Interviewer: What chemical problem does this site pose?

Designer: The target, a DUF3168 domain-containing protein from Hyphomicrobiales, presents a largely nonpolar patch of helix and loop, with both positive and negative side chains alongside. The binder, a nanobody, has to cover that patch while accommodating the charges. All the structures and binding effects here are computed, and would need confirming by experiment.

Interviewer: The target sequence is: MGRAVIDPSLALQTALRAHLIADPAVTPLVDPASIRDGAMRPDELPAILFGAGSIMMHGRASGGQFVATVFLDLHVWAIEDGLDRAKHIGAAVARRLMDWPTGDGFALDDFKHSRTVWPRDPDPKFGHGVLSIEAVVRWSI

The starting nanobody is: DVQLQASGGGSVQAGGSLRLSCVASQNLDDFEIIGWYRQVPGSQRERVALIFGKILNYAGSVEGRFTISRDNAKNSIYLQMNNLKPEDSAVYYCRAHNGKTYWGQGTQVTVSS

Structure prediction before any mutation:
């Protein structure tokens, strides 16, 4: 039977979402329904949102596999104690990201949380954090 | 629209057990998140347990005592509550979510010393 085409960024995002929802340190801070893709500043806060990401293809590996580096941002948004709350959530997420996610149809050769920044929002009640992730993803045809 | 009917609440002494049930008006596989939340007056509704795919997630205060489960044939979500404590007293709400959240009407659980 035919196999579904794998997009490594979507596969990683799907695995990361499950990874965060499974974590008992993250889910008291952010409702699992608010860990999703979506608009940059959502209407329901606090939230963790996945950015669009990007893919750098490295070509094929032995055994008919593809290898790519996936770049993906996680956006933490909070209100009420804005940046302090966002930093608290970001710390829980960063700790969870020290464990590698798993998922169907791909394997990770590398995975890291490389950077966090705290962009200033024009409205000071909002806190915003961006956690940058880099992963080397291997999958088959 | 989706309807959720919760039942099984009641009064019980500390150390006792209750089983909550929630019947959905459609197949549970239509929802990515299903679960149970609880609320005491004057507080925000808090997560008790949820199912997301194969993931079961529990509040720390209930882990080891409560078990969430589902029966797809009956469109039903269950919460088995063992070793109940007075602090478990609350209105319990079932939830189903996929882009939009649907709540049951709630069922009161009262645990006396």
């Amino acid at each position: 039977m035919g196999r579904a085409v794998i997009d490594p960024s979507l596969a990683l995002q799907t695995a990361l979402r499950a990874h965060l929802i499974a974590d008992p340190a993250v889910t008291p801070l952010v409702d699992p329904a608010s860990i999703r893709d979506g608009a940059m500043r959502p209407d329901e806060l606090p939230a963790i949102l996945f950015g669009a990401g990007s893919i750098m293809m490295h070509g094929r590996a032995s055994g008919g596999q593809f290898v790519a580096t996936v770049f993906l941002d996680l956006h933490v948004w909070a209100i009420e104690d804005g940046l302090d709350r966002a930093k608290h959530i970001g710390a829980a997420v960063a700790r969870r990201l020290m464990d590698w996610p798993t998922g169907d149809g791909f394997a990770l050769d590398d995975f890291k949380h490389s950077r966090t920044v705290w962009p200033r929002d024009p409205d000071p009640k909002f806190g915003h954090g961006v956690l940058s992730i880099e992963a080397v993803v291997r999958w088959s045809i | 629209d989706v309807q959720l009917q919760a039942s099984g609440g009641g009064s019980v002494q500390a150390g006792g057990s209750l089983r909550l049930s929630c019947v959905a008006s459609q197949n549970l596989d239509d929802f990515e998140i299903i679960g149970w939340y609880r609320q005491v007056p004057g507080s925000q509704r808090e997560r008790v347990a949820l199912i997301f795919g194969k993931i079961l997630n529990y509040a720390g205060s209930v882990e080891g005592r409560f078990t969430i489960s589902r029966d797809n044939a009956k469109n039903s979500i269950y919460l088995q509550m063992n070793n109940l404590k007075p602090e478990d007293s609350a209105v319990y709400y079932c939830r189903a979510h996929n882009g939009k959240t649907y709540w049951g009407q709630g069922t009161q659980v009262t645990v006396s010393s």

How do they meet?

Designer: Numbering runs sequentially along each chain, without an antibody scheme. In the binder's CDR2 loop, Phe52 and Ile55 cover the target helix around Ala18, Leu50 rests on target Pro32, and Asn57 makes hydrogen bonds. The binder's Ile33, Arg47 and His97 add packing. Salt bridges join binder Glu32 to target Arg17 and binder Arg95 to target Asp31.

Interviewer: What happens on changing the binder's glutamate 32 to tyrosine, in CDR1?

Designer: Predicted affinity is far lower. Glutamate pairs with the positive charge of target Arg17, whereas the tyrosine candidate has no reliable binding pose. Losing the charge pair is a plausible cause, and the starting design remains the current lead.

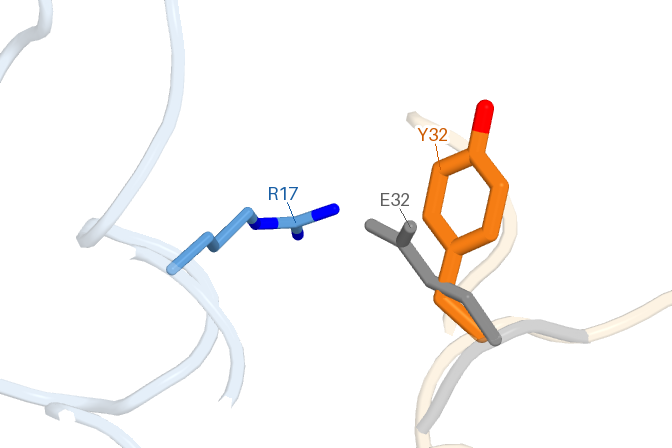
Glutamate 32 to tyrosine, laid onto the earlier design's pose, with the old side chain gray, the new one orange and target Arg17 blue. Only one of the repeated predictions is pictured each time, with dashes for its possible hydrogen bonds; the text follows the consensus of the predictions, so the two can differ.

Interviewer: And histidine 97 to asparagine, in CDR3?

Designer: That swap is expected to hurt badly, so it is dropped. The histidine ring lies against target Ala33. With asparagine, the binder's placement is too uncertain for contacts to explain the loss.

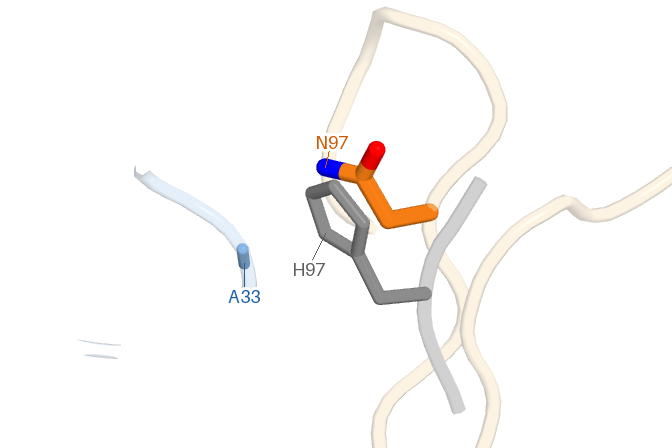
Histidine 97 to asparagine, with target Ala33.

Interviewer: What about isoleucine 55 to valine, in CDR2?

Designer: Predicted affinity increases, and this becomes the current lead. Isoleucine touches target Ala18 and Ala22; valine keeps both and adds Ile21. Being one carbon smaller, it may let the loop settle closer to the helix.

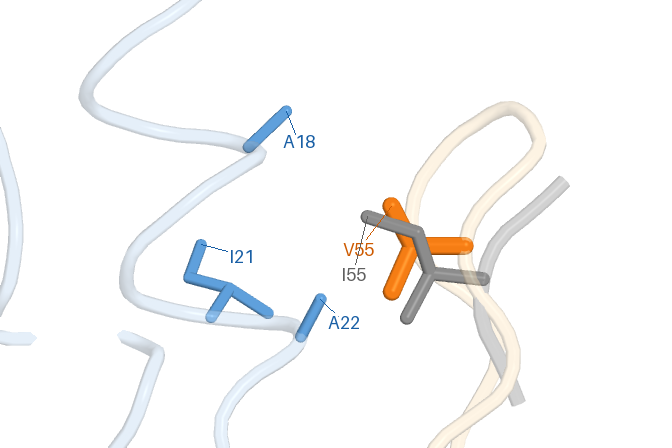
Isoleucine 55 to valine, with target Ala18, Ile21 and Ala22.

Interviewer: How does leucine 50 to isoleucine fare?

Designer: It ranks higher and is carried forward with Val55. Both side chains rest on target Pro32, but the binder's framework Tyr37 now forms a hydrogen bond with target Asp31. Moving the side chain's branch point may adjust the fit enough to bring those polar groups together.

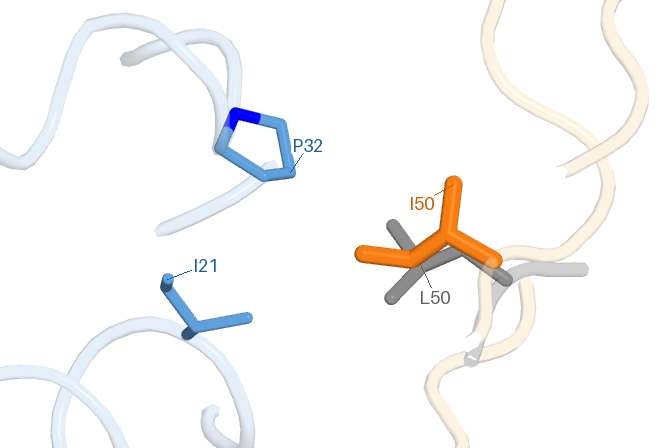
Leucine 50 to isoleucine, with target Ile21 and Pro32.

Interviewer: The next candidate combines leucine 28 to isoleucine, aspartate 29 to serine, glutamate 32 to aspartate and threonine 101 to serine. What follows?

Designer: Together they are predicted to improve binding, and all join the current lead. The shorter Asp32 keeps the salt bridge to target Arg17, and binder Tyr37 gains packing against target Asp31. Positions 28 and 29 in CDR1 and 101 in CDR3 make no lasting target contact before or after. No single swap can take the credit.

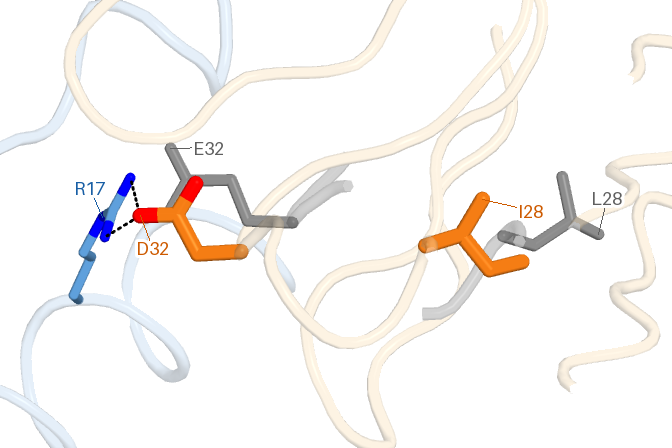
Glutamate 32 to aspartate and leucine 28 to isoleucine, with target Arg17.

Interviewer: What about aspartate 32 to glutamate, isoleucine 34 to threonine, isoleucine 50 to leucine and valine 55 to isoleucine together?

Designer: Predicted affinity decreases, so none is kept. Position 32 still pairs with target Arg17, position 50 still meets target Pro32, and position 34 in CDR1 has no stable contact either way. Ile55 loses valine's contact with target Ile21. Undoing two favorable swaps probably contributes, though their effects cannot be separated from the others.

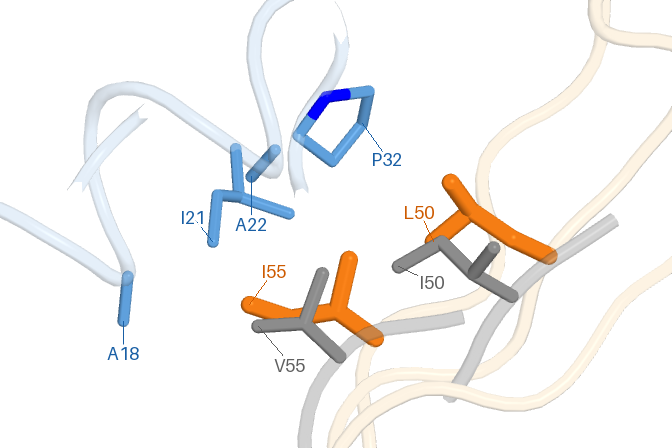
Valine 55 to isoleucine and isoleucine 50 to leucine, with target Ala18, Ile21, Ala22 and Pro32.

Interviewer: And phenylalanine 52 to tryptophan?

Designer: The candidate ranks far lower than the current lead. Phenylalanine lies across target Arg17, Ala18 and Ile21, while tryptophan yields no dependable pose. Its larger double ring may not fit against this stretch of helix.

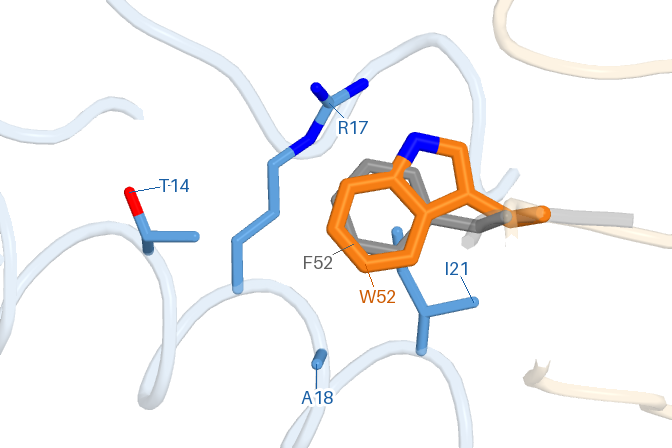
Phenylalanine 52 to tryptophan, with target Thr14, Arg17, Ala18 and Ile21.

Interviewer: What does histidine 97 to glutamate do?

Designer: Predicted affinity is higher, and Glu97 enters the current lead. Histidine's packing against target Ala33 disappears, and glutamate finds no consistent partner, so the contacts do not explain the gain. Since neutral asparagine fares so poorly here, a longer-range effect of the negative charge is one possibility.

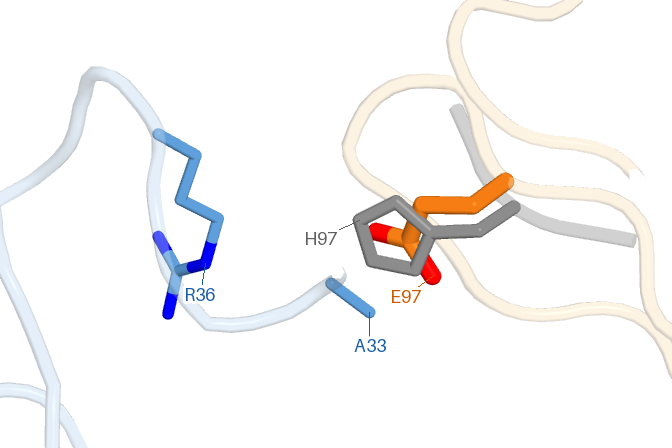
Histidine 97 to glutamate, with target Ala33 and Arg36.

Interviewer: How about phenylalanine 52 to valine?

Designer: It is predicted to impair binding severely, and Phe52 stays. No convincing pose emerges without the ring that covers target Arg17, Ala18 and Ile21. Valine is probably too small to span them. Taken with tryptophan, this suggests that size and shape matter here beyond simply being nonpolar.

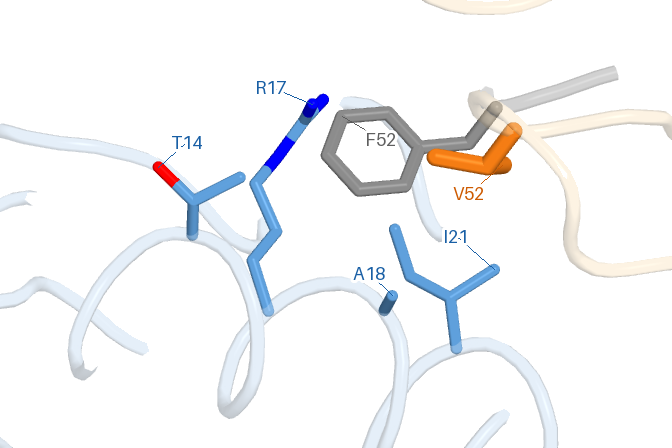
Phenylalanine 52 to valine, with target Thr14, Arg17, Ala18 and Ile21.

Interviewer: And aspartate 32 to tyrosine?

Designer: Predicted affinity is lower, so aspartate remains. Tyrosine leans against target Arg17, but the salt bridge is gone. A neutral ring seems a poor substitute for an opposite charge, which agrees with the earlier tyrosine candidate.

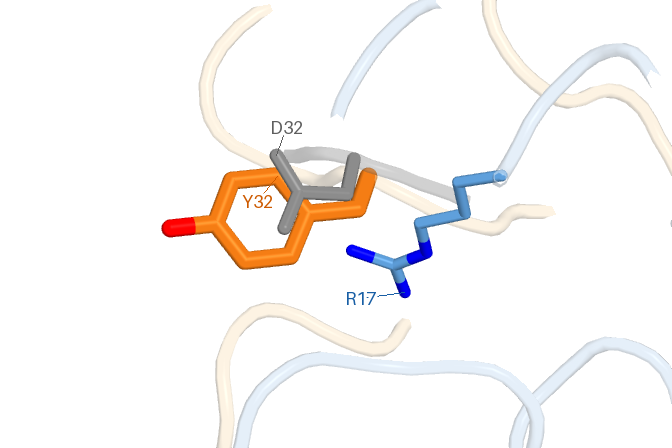
Aspartate 32 to tyrosine, with target Arg17.

Interviewer: What comes of isoleucine 50 to phenylalanine?

Designer: Predicted affinity decreases sharply, and the swap is discarded. The ring reaches target Ile21 and Thr27 as well as Pro32, and binder Glu97 now touches target Ala33. However, binder Phe52 loses target Arg17, and binder Val55 loses target Ala18 and Ile21. The added bulk appears to pry its neighbors away from the helix.

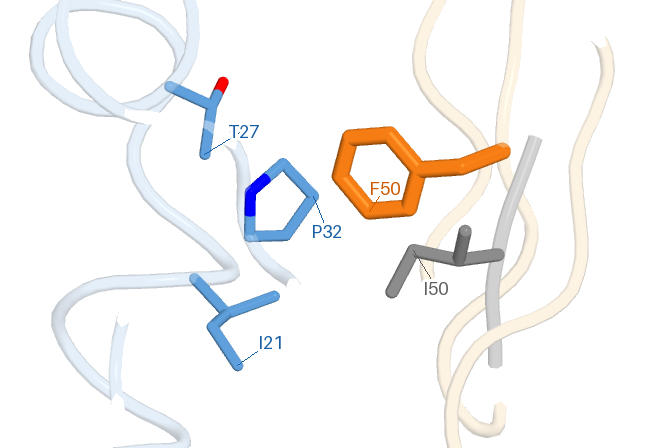
Isoleucine 50 to phenylalanine, with target Ile21, Thr27 and Pro32.

Interviewer: What about aspartate 32 to glutamate on its own?

Designer: Predicted affinity is essentially unchanged, and the current lead keeps Asp32. Either acid bridges to target Arg17, and a new contact between binder Glu97 and target Ala33 brings no evident benefit. Charge seems to matter more than length at position 32.

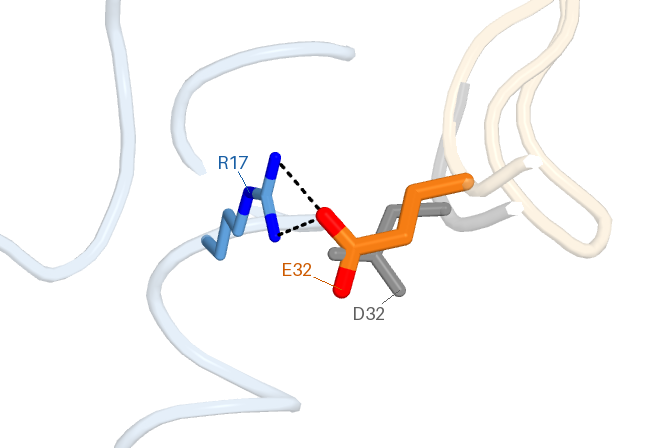
Aspartate 32 to glutamate, with target Arg17.

Interviewer: And isoleucine 33 to methionine, in CDR1?

Designer: This candidate ranks lower and is set aside. Both side chains touch target Pro32 and Ala33, so the contacts leave the difference unexplained. Methionine is more flexible and may pay a greater price for being held still.

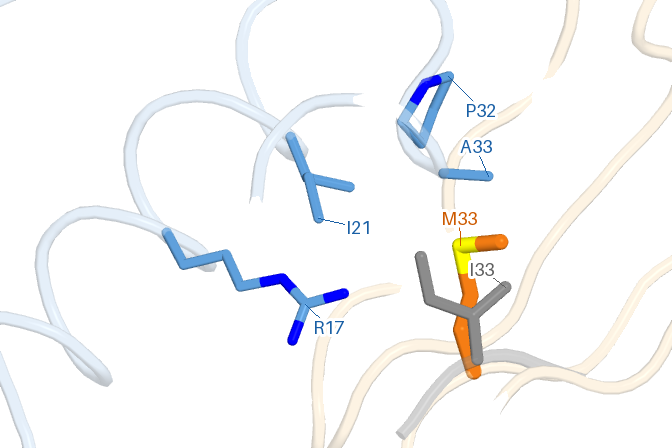
Isoleucine 33 to methionine, with target Arg17, Ile21, Pro32 and Ala33.

Interviewer: How does arginine 95 to glutamine, in CDR3, compare?

Designer: Predicted affinity is much lower, so Arg95 stays. Its salt bridge to target Asp31 gives way to a glancing contact with target Ala33, and binder Ile33 loses its own packing on that alanine. Glutamine is shorter and uncharged, so it probably cannot anchor this target loop as arginine does.

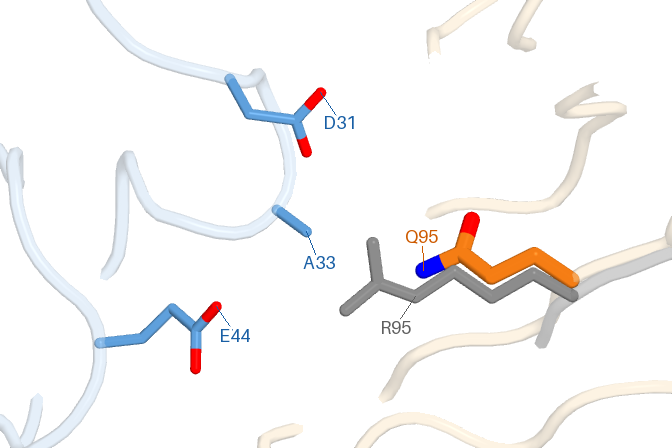
Arginine 95 to glutamine, with target Asp31, Ala33 and Glu44.

Interviewer: And asparagine 57 to serine, in CDR2?

Designer: It ranks about the same, and Asn57 is retained. Asparagine forms hydrogen bonds with the backbone of target Ile21 and with target Thr27, which it also lies against. Serine only grazes those residues and target Pro32. Meanwhile, binder Arg47 shifts its hydrogen bond from the backbone of target Thr27 to its side chain, which may compensate.

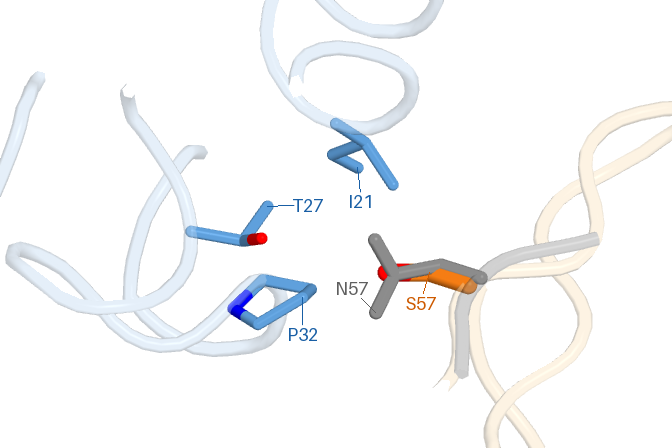
Asparagine 57 to serine, with target Ile21, Thr27 and Pro32.

Interviewer: Which design ranks highest overall?

Designer: The one carrying Ile28, Ser29, Asp32, Ile50, Val55, Glu97 and Ser101. Its predicted affinity is far higher than the starting design's, though its modelled interface is only moderately certain. That interface also includes a salt bridge from binder Lys54 to target Asp104.

Its sequence is: DVQLQASGGGSVQAGGSLRLSCVASQNISDFDIIGWYRQVPGSQRERVAIIFGKVLNYAGSVEGRFTISRDNAKNSIYLQMNNLKPEDSAVYYCRAENGKSYWGQGTQVTVSS

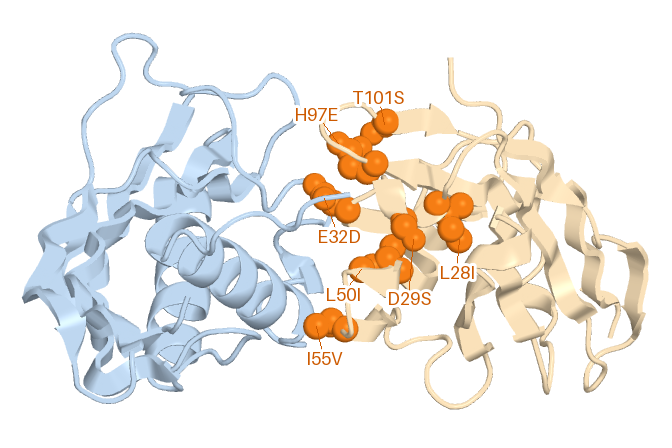
The whole final complex, with the target pale blue, the binder pale orange and the side chains that differ from the start as orange spheres.

Interviewer: So what does this target want from a binder?

Designer: The predictions favor closely fitted nonpolar packing supported by complementary charges. On the binder, that means an acid of either length at 32 for target Arg17, and arginine at 95 for target Asp31, which also takes a hydrogen bond from binder Tyr37. Phenylalanine at 52 and valine at 55 suit the target helix, while isoleucines at 33 and 50 suit the loop around target Pro32. Glutamate is favored at binder position 97 for unclear reasons, and 57 accepts asparagine or serine.

The swaps expected to hurt are those that remove the charge at 32 or 95, make 52 larger or much smaller, crowd 50 with a ring, or put methionine at 33 or asparagine at 97. Extra contacts from one side chain are a poor trade when its neighbors lose theirs.